The target is large ribosomal subunit protein uL29 from Actinomycetota.

Target sequence: MATKVTTTASDLDTASIVERLAEEKDRLFKLRLQNATGTLENTAGLRSARKEIARYETELRAREIEAAEALAQEQEEKA

Starting nanobody, numbered sequentially along its chain: QVQLQESGGGLVQAGGSLRLSCAGSGRSLGSFGTAWFRQAPGKEREFVSSIRAVSKGTVYRDSVKGRFTIARDNAANAVYLQMNSLKPEDTAVYYCAAVDLDTKRKYWGQGTQVTVSS

Predicted starting complex, target first:
């Protein structure tokens, strides 16, 4: 168990990750709009949002792969 | 835990179509990878098609590609298998299976019979 206060993606259930991913994507969209209109003074939020999105997507992809592997043990592949 | 209930099976002539439904209850199927398997009399159970929980990735057994389409409807909490151009060799009991992305536990429905007459 990590001793840090931060919540890692692997500690969240899938439904929570999906919700947070949607929130971060919305945040990124708003930041991009501010940047395009010249009202964004600090671009660190863009990098932060992209980083969090990447972390959530990576965790979801890993879970999808593991689930696909569980189903594959039931498969009959190629003759 | 999730409960799965298949429906839509029946008797159809070769070349016909059926749509199978797999309804989930107890939990949202949006957190489950879902697949269809089938078992003909005297044969081992075989994979037919799957759909990922979060992404829309799909996989099909080669012998059904182009004829069968799997789809997810999270609002209805269901996964569907549209079966077109049915052949006698598609005759089987079709089972819905789901894998929990969090626990990796597998859940099965009771099956629905599909019979394709020549």

All structures and binding changes here are computed predictions, with no measurement to confirm them.

## Mutant 1

In the binder, Arg52 rests against target Glu64, and Lys104 forms a salt bridge with target Glu66. Binder Asp102 touches target Asp13, hydrogen-bonds to Thr14 and pairs with Arg63. Is combining Arg52 to Lys, Asp102 to Ala and Lys104 to Ala affinity-enhancing, affinity-reducing or affinity-neutral?

Prediction: Strongly affinity-reducing. No reliable complex emerges, and the starting design stays. Losing two salt bridges is a plausible cause, though the three replacements cannot be judged separately.

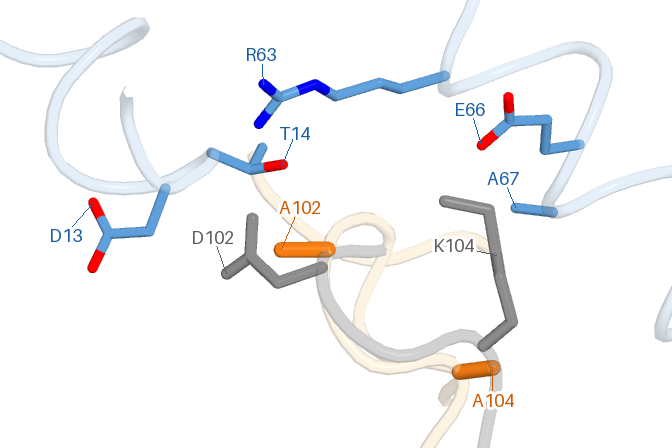
Asp102 to Ala and Lys104 to Ala near target Thr14, Arg63 and Glu66, with old side chains gray, new ones orange and target residues blue. Throughout, dashed lines are the polar contacts of just the one model drawn; some don't hold up in repeat predictions, and the text doesn't count them.

## Mutant 2

Val99, in the binder's CDR3 loop, lies against Ala67, Ala70 and Leu71 of a target helix. Would Val99 to Ala bind better or worse than the starting design?

Prediction: Neither; about the same, so it is not kept. Alanine loses target Ala70 but still reaches Ala67 and Leu71, suggesting that valine's extra bulk is dispensable.

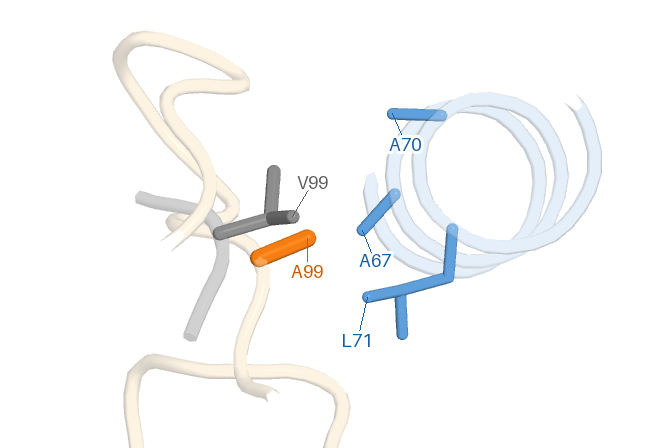
Val99 to Ala beside target Ala67, Ala70 and Leu71.

## Mutant 3

Ser31 in CDR1 only grazes target Thr14 and Ala15. Is binding enhanced by Ser31 to Gly?

Prediction: No, diminished. Glycine makes no lasting contact with the target. So little contact is lost here that added loop flexibility may be part of the cost.

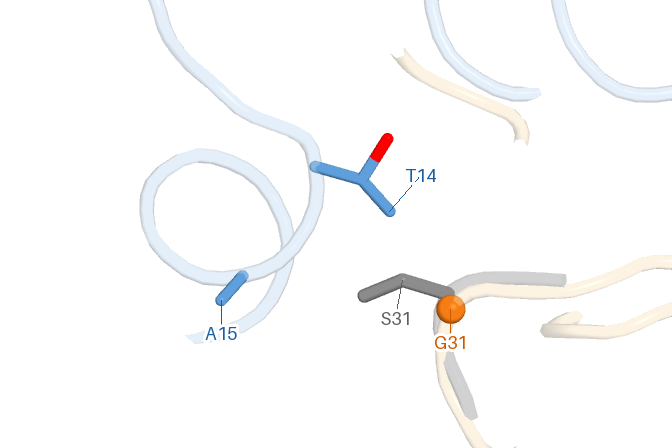
Ser31 to Gly beside target Thr14 and Ala15.

## Mutant 4

In CDR2, Arg52 touches target Glu64, and Val54 meets target Val18, Leu60 and Glu64. Lys106 in CDR3 forms a salt bridge with target Glu74. How would you categorise the combined effect on affinity of Arg52 to Tyr, Val54 to Ile and Lys106 to Ala?

Prediction: Affinity-enhancing, and all three are carried forward. Tyr52 spreads across target Glu64, Ile65 and Ala68. Ile54 sits against target Leu60 and Glu64, while Ala106 touches target Glu74 without the charge pairing. Broader nonpolar coverage of the helix may explain the gain, but this mutant alone cannot assign credit.

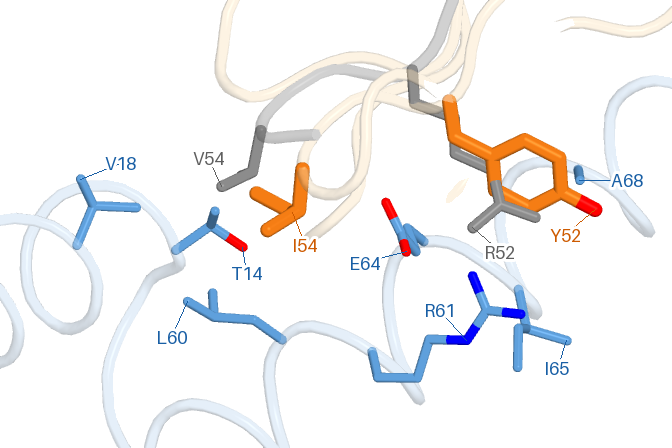
Val54 to Ile and Arg52 to Tyr near target Leu60, Glu64, Ile65 and Ala68.

## Mutant 5

Binder Ile54 contacts target Leu60 and Glu64, and its backbone hydrogen-bonds to that glutamate. Would Ile54 to Lys bind better or worse than the best design so far?

Prediction: Far worse, with no dependable bound structure. Despite the nearby acid, this side chain occupies a largely hydrophobic spot, where burying a charge is probably costly.

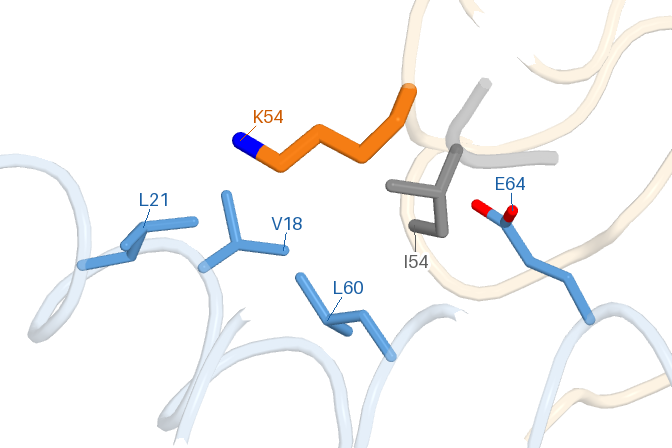
Ile54 to Lys among target Val18, Leu21, Leu60 and Glu64.

## Mutant 6

The same Ile54, against target Leu60 and Glu64, returns to its original residue. Is binding enhanced by Ile54 to Val?

Prediction: No, diminished. Valine keeps target Leu60 and the backbone hydrogen bond but no longer nestles against Glu64. Binder Tyr52 also loses target Ile65 and Ala68. This reversal isolates a benefit of isoleucine, whose extra carbon may help seat the whole loop.

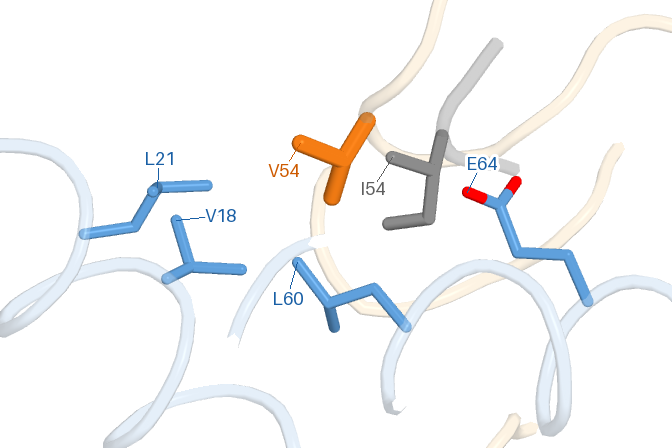
Ile54 to Val among target Val18, Leu21, Leu60 and Glu64.

## Mutant 7

Binder Val99 still touches target Ala67, Ala70 and Leu71, now in a design carrying Tyr52, Ile54 and Ala106. Is Val99 to Ala affinity-enhancing, affinity-reducing or affinity-neutral here?

Prediction: Affinity-enhancing, and it is kept. Alanine again retains target Ala67 and Leu71. These contacts do not explain why a previously neutral replacement now helps; perhaps a smaller side chain suits the way the altered binder meets the helix.

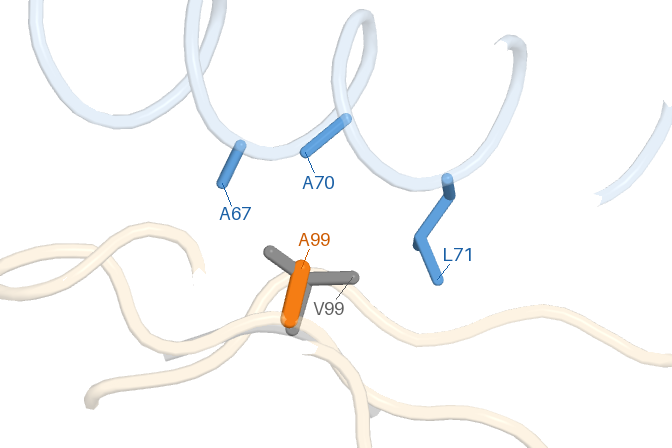
Val99 to Ala facing target Ala67, Ala70 and Leu71.

## Mutant 8

Binder Thr34 skims target Leu71, and binder Tyr52 covers target Glu64 and Ala68. Asp102 in CDR3 engages target Asp13, Thr14 and Arg63. Would a mutant with Thr34 to Val, Tyr52 to Trp and Asp102 to Glu bind better or worse than the best design so far?

Prediction: Far worse, and its placement on the target is uncertain. Glutamate keeps the charge but may be too long for aspartate's hydrogen bonds. Either accompanying replacement could also be responsible.

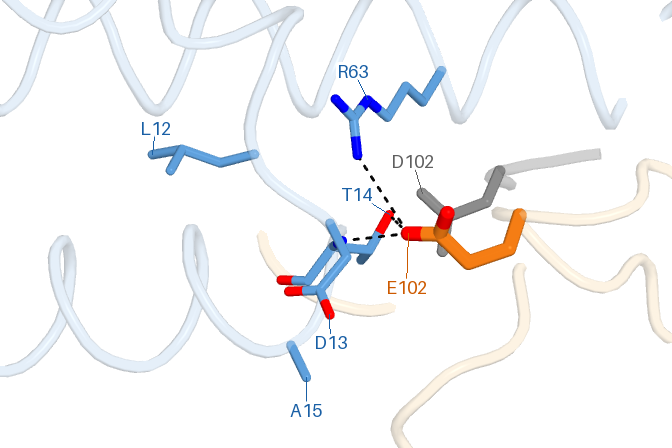
Asp102 to Glu near target Asp13, Thr14 and Arg63.

## Mutant 9

Binder Asp102 hydrogen-bonds to both the backbone and side chain of target Thr14 and pairs with target Arg63. Is binding enhanced by Asp102 to Arg alone?

Prediction: No, greatly diminished, with no convincing complex. Target Thr14 begins a helix, where exposed backbone NH groups welcome a negative side chain. Arginine probably forfeits that interaction and repels target Arg63.

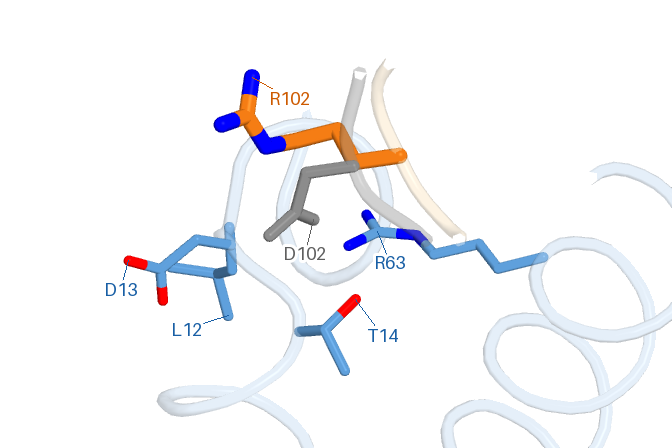
Asp102 to Arg, overlaid on the earlier design's pose, near target Asp13, Thr14 and Arg63.

## Mutant 10

Binder Ile54, resting on target Leu60 and Glu64, is exchanged for its isomer. Which affinity category fits Ile54 to Leu?

Prediction: Strongly affinity-reducing. Leucine keeps the same partners, but binder Tyr52 loses target Ala68, and binder Leu101 loses target Glu64 and Ala67. Moving the side chain's branch point seems to disturb neighbouring contacts, so hydrophobicity alone is probably insufficient.

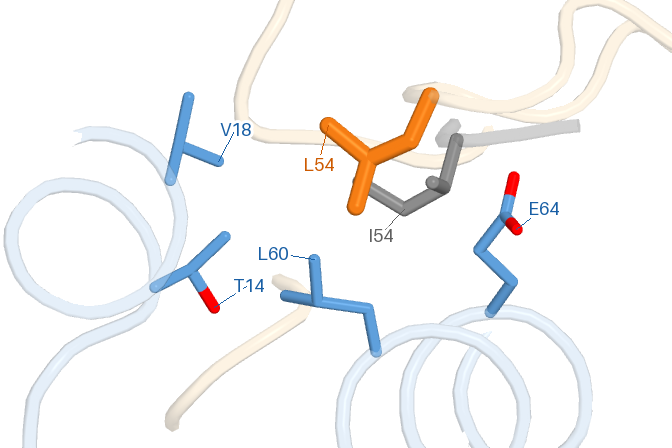
Ile54 to Leu among target Thr14, Val18, Leu60 and Glu64.

## Mutant 11

Binder Ala99 contacts target Ala67 and Leu71, which binder Gly33 only brushes. Ala53 in CDR2 lightly touches target Glu64. Would a mutant combining Gly33 to Ala, Ala53 to Phe and Ala99 to Leu bind the target better or worse than the best design so far?

Prediction: Far worse. No trustworthy binding arrangement is found. All three replacements add bulk close to the helix, so crowding is likely, though its source is unresolved.

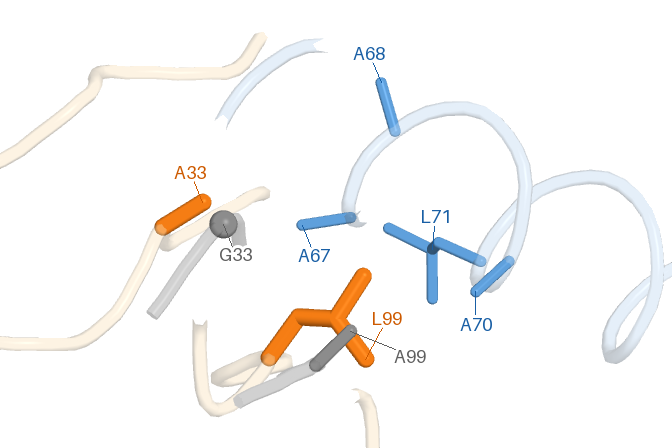
Ala99 to Leu and Gly33 to Ala beside target Ala67, Ala68, Ala70 and Leu71.

## Mutant 12

Binder Ser31 makes only glancing contact with target Thr14. Is binding enhanced by Ser31 to Phe?

Prediction: Yes, enhanced, and this becomes the best design so far. The ring lies against target Thr14 and Ala15, probably covering surface that serine leaves exposed. Elsewhere, binder framework residue Arg45 gains contact with target Lys78.

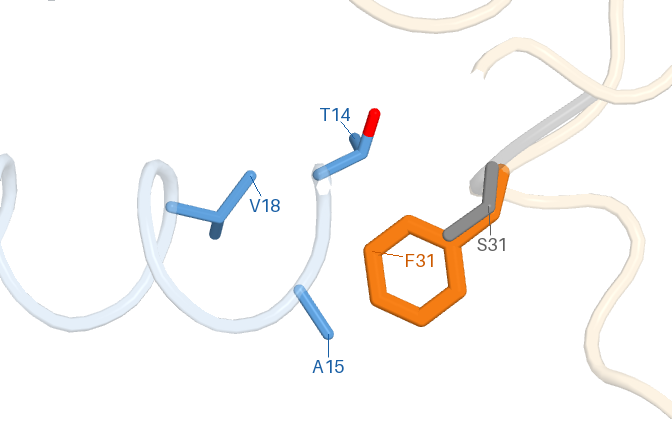
Ser31 to Phe beside target Thr14, Ala15 and Val18.

## Mutant 13

Binder Leu101 sits between two target helices, touching Thr14 on one and Arg63, Glu64 and Ala67 on the other. Binder Ile54 meets target Leu60 and Glu64, and binder Asp102 bonds to target Thr14 and Arg63. How would you categorise Ile54 to Val, Leu101 to Tyr and Asp102 to Gln together?

Prediction: Strongly affinity-reducing, leaving no well-defined complex. Valine is already unfavourable alone, tyrosine may be too large, and glutamine cannot form the salt bridge. Their individual shares are unknown.

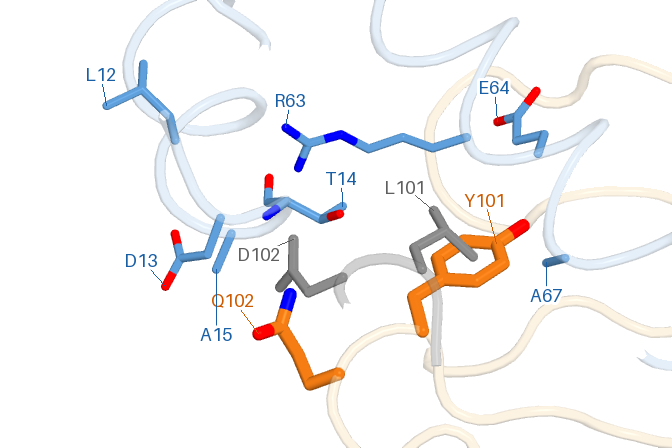
Leu101 to Tyr and Asp102 to Gln near target Thr14, Arg63, Glu64 and Ala67.

## Mutant 14

Binder Tyr52 lies across target Glu64, Ile65 and Ala68. Would Tyr52 to Gly bind better or worse than the best design so far?

Prediction: Worse. Glycine scarcely reaches target Glu64. Binder Leu101 also loses target Ala67, and binder Arg45 loses target Lys78. The ring appears both to cover the helix and to steady other contacts.

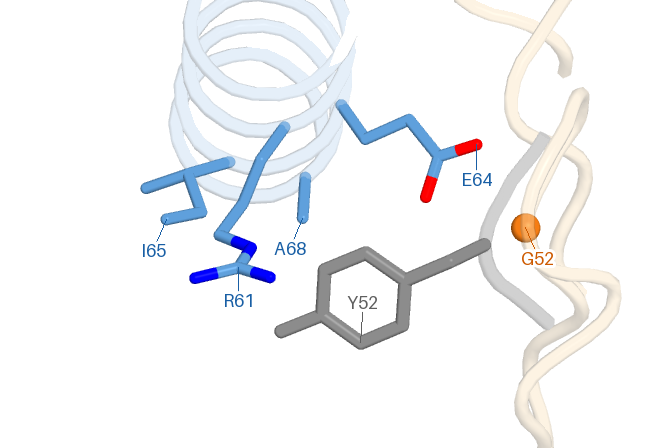
Tyr52 to Gly beside target Arg61, Glu64, Ile65 and Ala68.

## Mutant 15

Binder Leu101 fits among target Thr14, Arg63, Glu64 and Ala67. Is binding enhanced by Leu101 to Ile?

Prediction: No, diminished. Isoleucine loses target Glu64 while keeping the other partners. Branching nearer the backbone probably fills this space less well, the reverse of the preference at binder position 54.

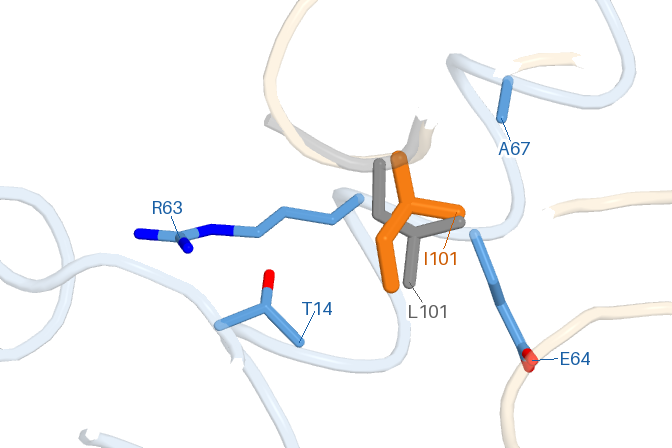
Leu101 to Ile among target Thr14, Arg63, Glu64 and Ala67.

## Mutant 16

Binder Phe31 covers target Thr14 and Ala15, while binder Leu101 and Asp102 both contact target Thr14 and Arg63. Is combining Phe31 to Trp, Leu101 to Phe and Asp102 to Tyr affinity-enhancing, affinity-reducing or affinity-neutral?

Prediction: Strongly affinity-reducing. The binder cannot be placed with confidence. Three larger aromatic side chains may crowd target Thr14, and the charge that pairs with target Arg63 is gone.

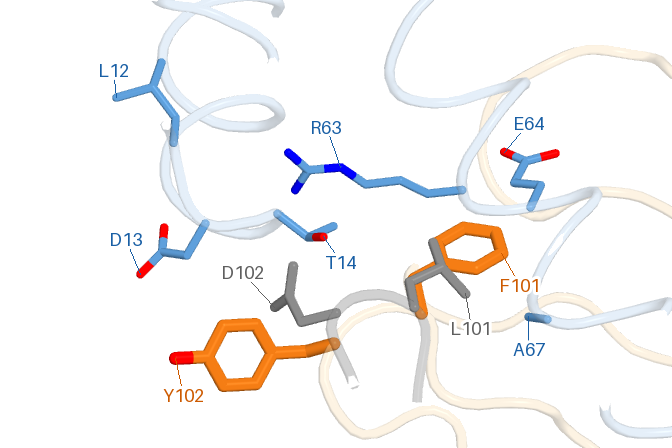
Asp102 to Tyr and Leu101 to Phe near target Asp13, Thr14, Arg63 and Ala67.

## Mutant 17

Binder Tyr52 covers target Glu64, Ile65 and Ala68, and binder Ala98 just reaches target Leu71. Leu101 in CDR3 spans from target Thr14 to Ala67. Would a mutant carrying Tyr52 to Val, Ala98 to Leu and Leu101 to Ile bind better or worse than the best design so far?

Prediction: Far worse, without a credible bound structure. Ile101 is unfavourable by itself, and losing the ring or enlarging binder position 98 probably adds to the cost.

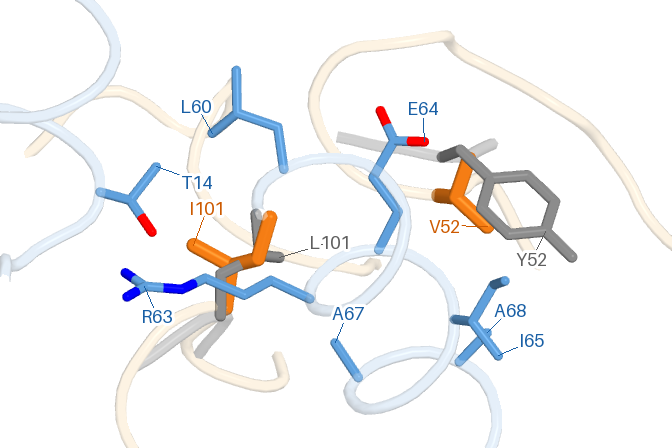
Leu101 to Ile and Tyr52 to Val near target Thr14, Glu64, Ile65 and Ala68.

## Mutant 18

Binder Leu101 contacts target Thr14, Arg63, Glu64 and Ala67. Is binding enhanced by Leu101 to Phe alone?

Prediction: No, greatly diminished. Phenylalanine touches the same residues, and the only loss is between binder Lys104 and target Ala67. The contacts do not explain so large a drop, although the ring may fit awkwardly.

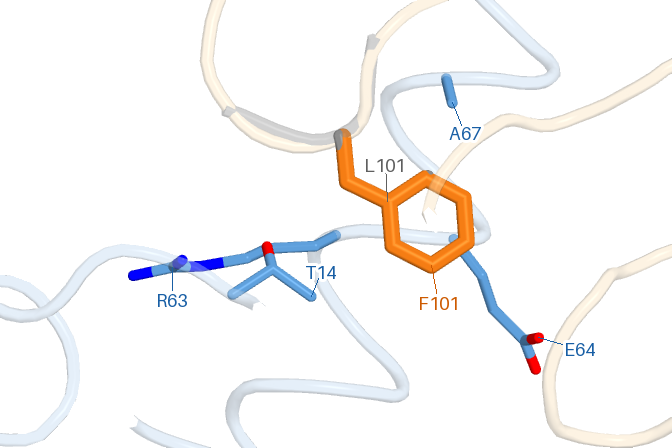
Leu101 to Phe among target Thr14, Arg63, Glu64 and Ala67.

## Mutant 19

Binder Phe31 rests on target Thr14 and Ala15. Binder Gly33 and Asp100 both graze target Ala67, and the glycine also skims target Leu71. Which affinity category fits Phe31 to Lys, Gly33 to Leu and Asp100 to Met together?

Prediction: Strongly affinity-reducing, with no reliable structure to inspect. Lost aromatic contact, crowding at binder position 33 or a reshaped CDR3 could each contribute.

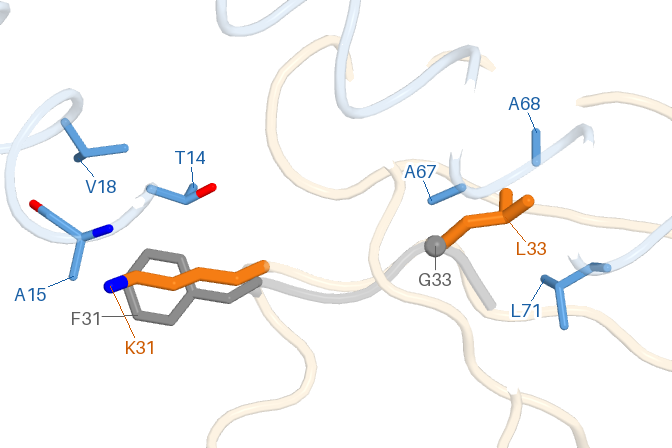
Phe31 to Lys and Gly33 to Leu, overlaid on the earlier design's pose, near target Thr14, Ala15, Ala67 and Leu71.

## What the predictions favour

The best design overall is mutant 12, predicted to bind far better than the start, with a confidently modelled interface. It carries Ser31 to Phe, Arg52 to Tyr, Val54 to Ile, Val99 to Ala and Lys106 to Ala.

Final sequence: QVQLQESGGGLVQAGGSLRLSCAGSGRSLGFFGTAWFRQAPGKEREFVSSIYAISKGTVYRDSVKGRFTIARDNAANAVYLQMNSLKPEDTAVYYCAAADLDTKRAYWGQGTQVTVSS

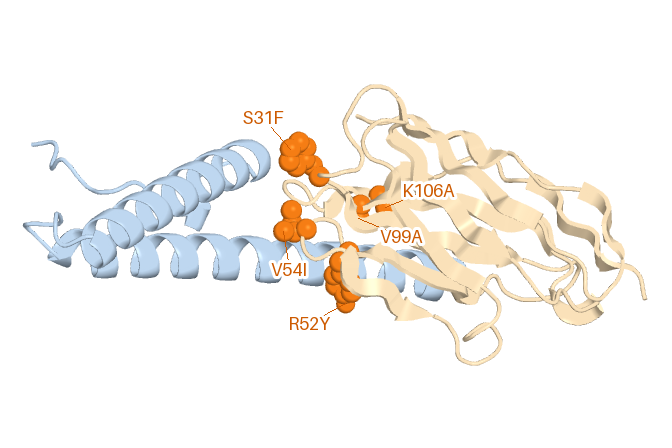
The final complex, with the target pale blue, the binder pale orange and side chains that differ from the start as orange spheres.

The predictions favour closely fitted nonpolar side chains on the binder: isoleucine at 54 against target Leu60 and Glu64, and leucine at 101 between the helices. Aromatic rings suit position 31, where phenylalanine covers target Thr14 and Ala15, and position 52, where tyrosine covers target Glu64, Ile65 and Ala68. Alanine at 99 helps once Tyr52, Ile54 and Ala106 are present.

They also favour keeping binder Asp102 as a polar anchor for target Thr14 and Arg63. Every mutant that changes it fares far worse, although only arginine is tried alone. The final model retains hydrogen bonds from the CDR2 backbone to target Glu64 and the salt bridge from binder Lys104 to target Glu66, neither tested separately.

The predictions argue against positive charge at binder positions 54 and 102, glycine at 31 and 52, valine or leucine at 54, and isoleucine or an aromatic ring at 101. Extra bulk at 33, 53, 98 and 99 also looks risky, though that evidence comes mostly from combined replacements.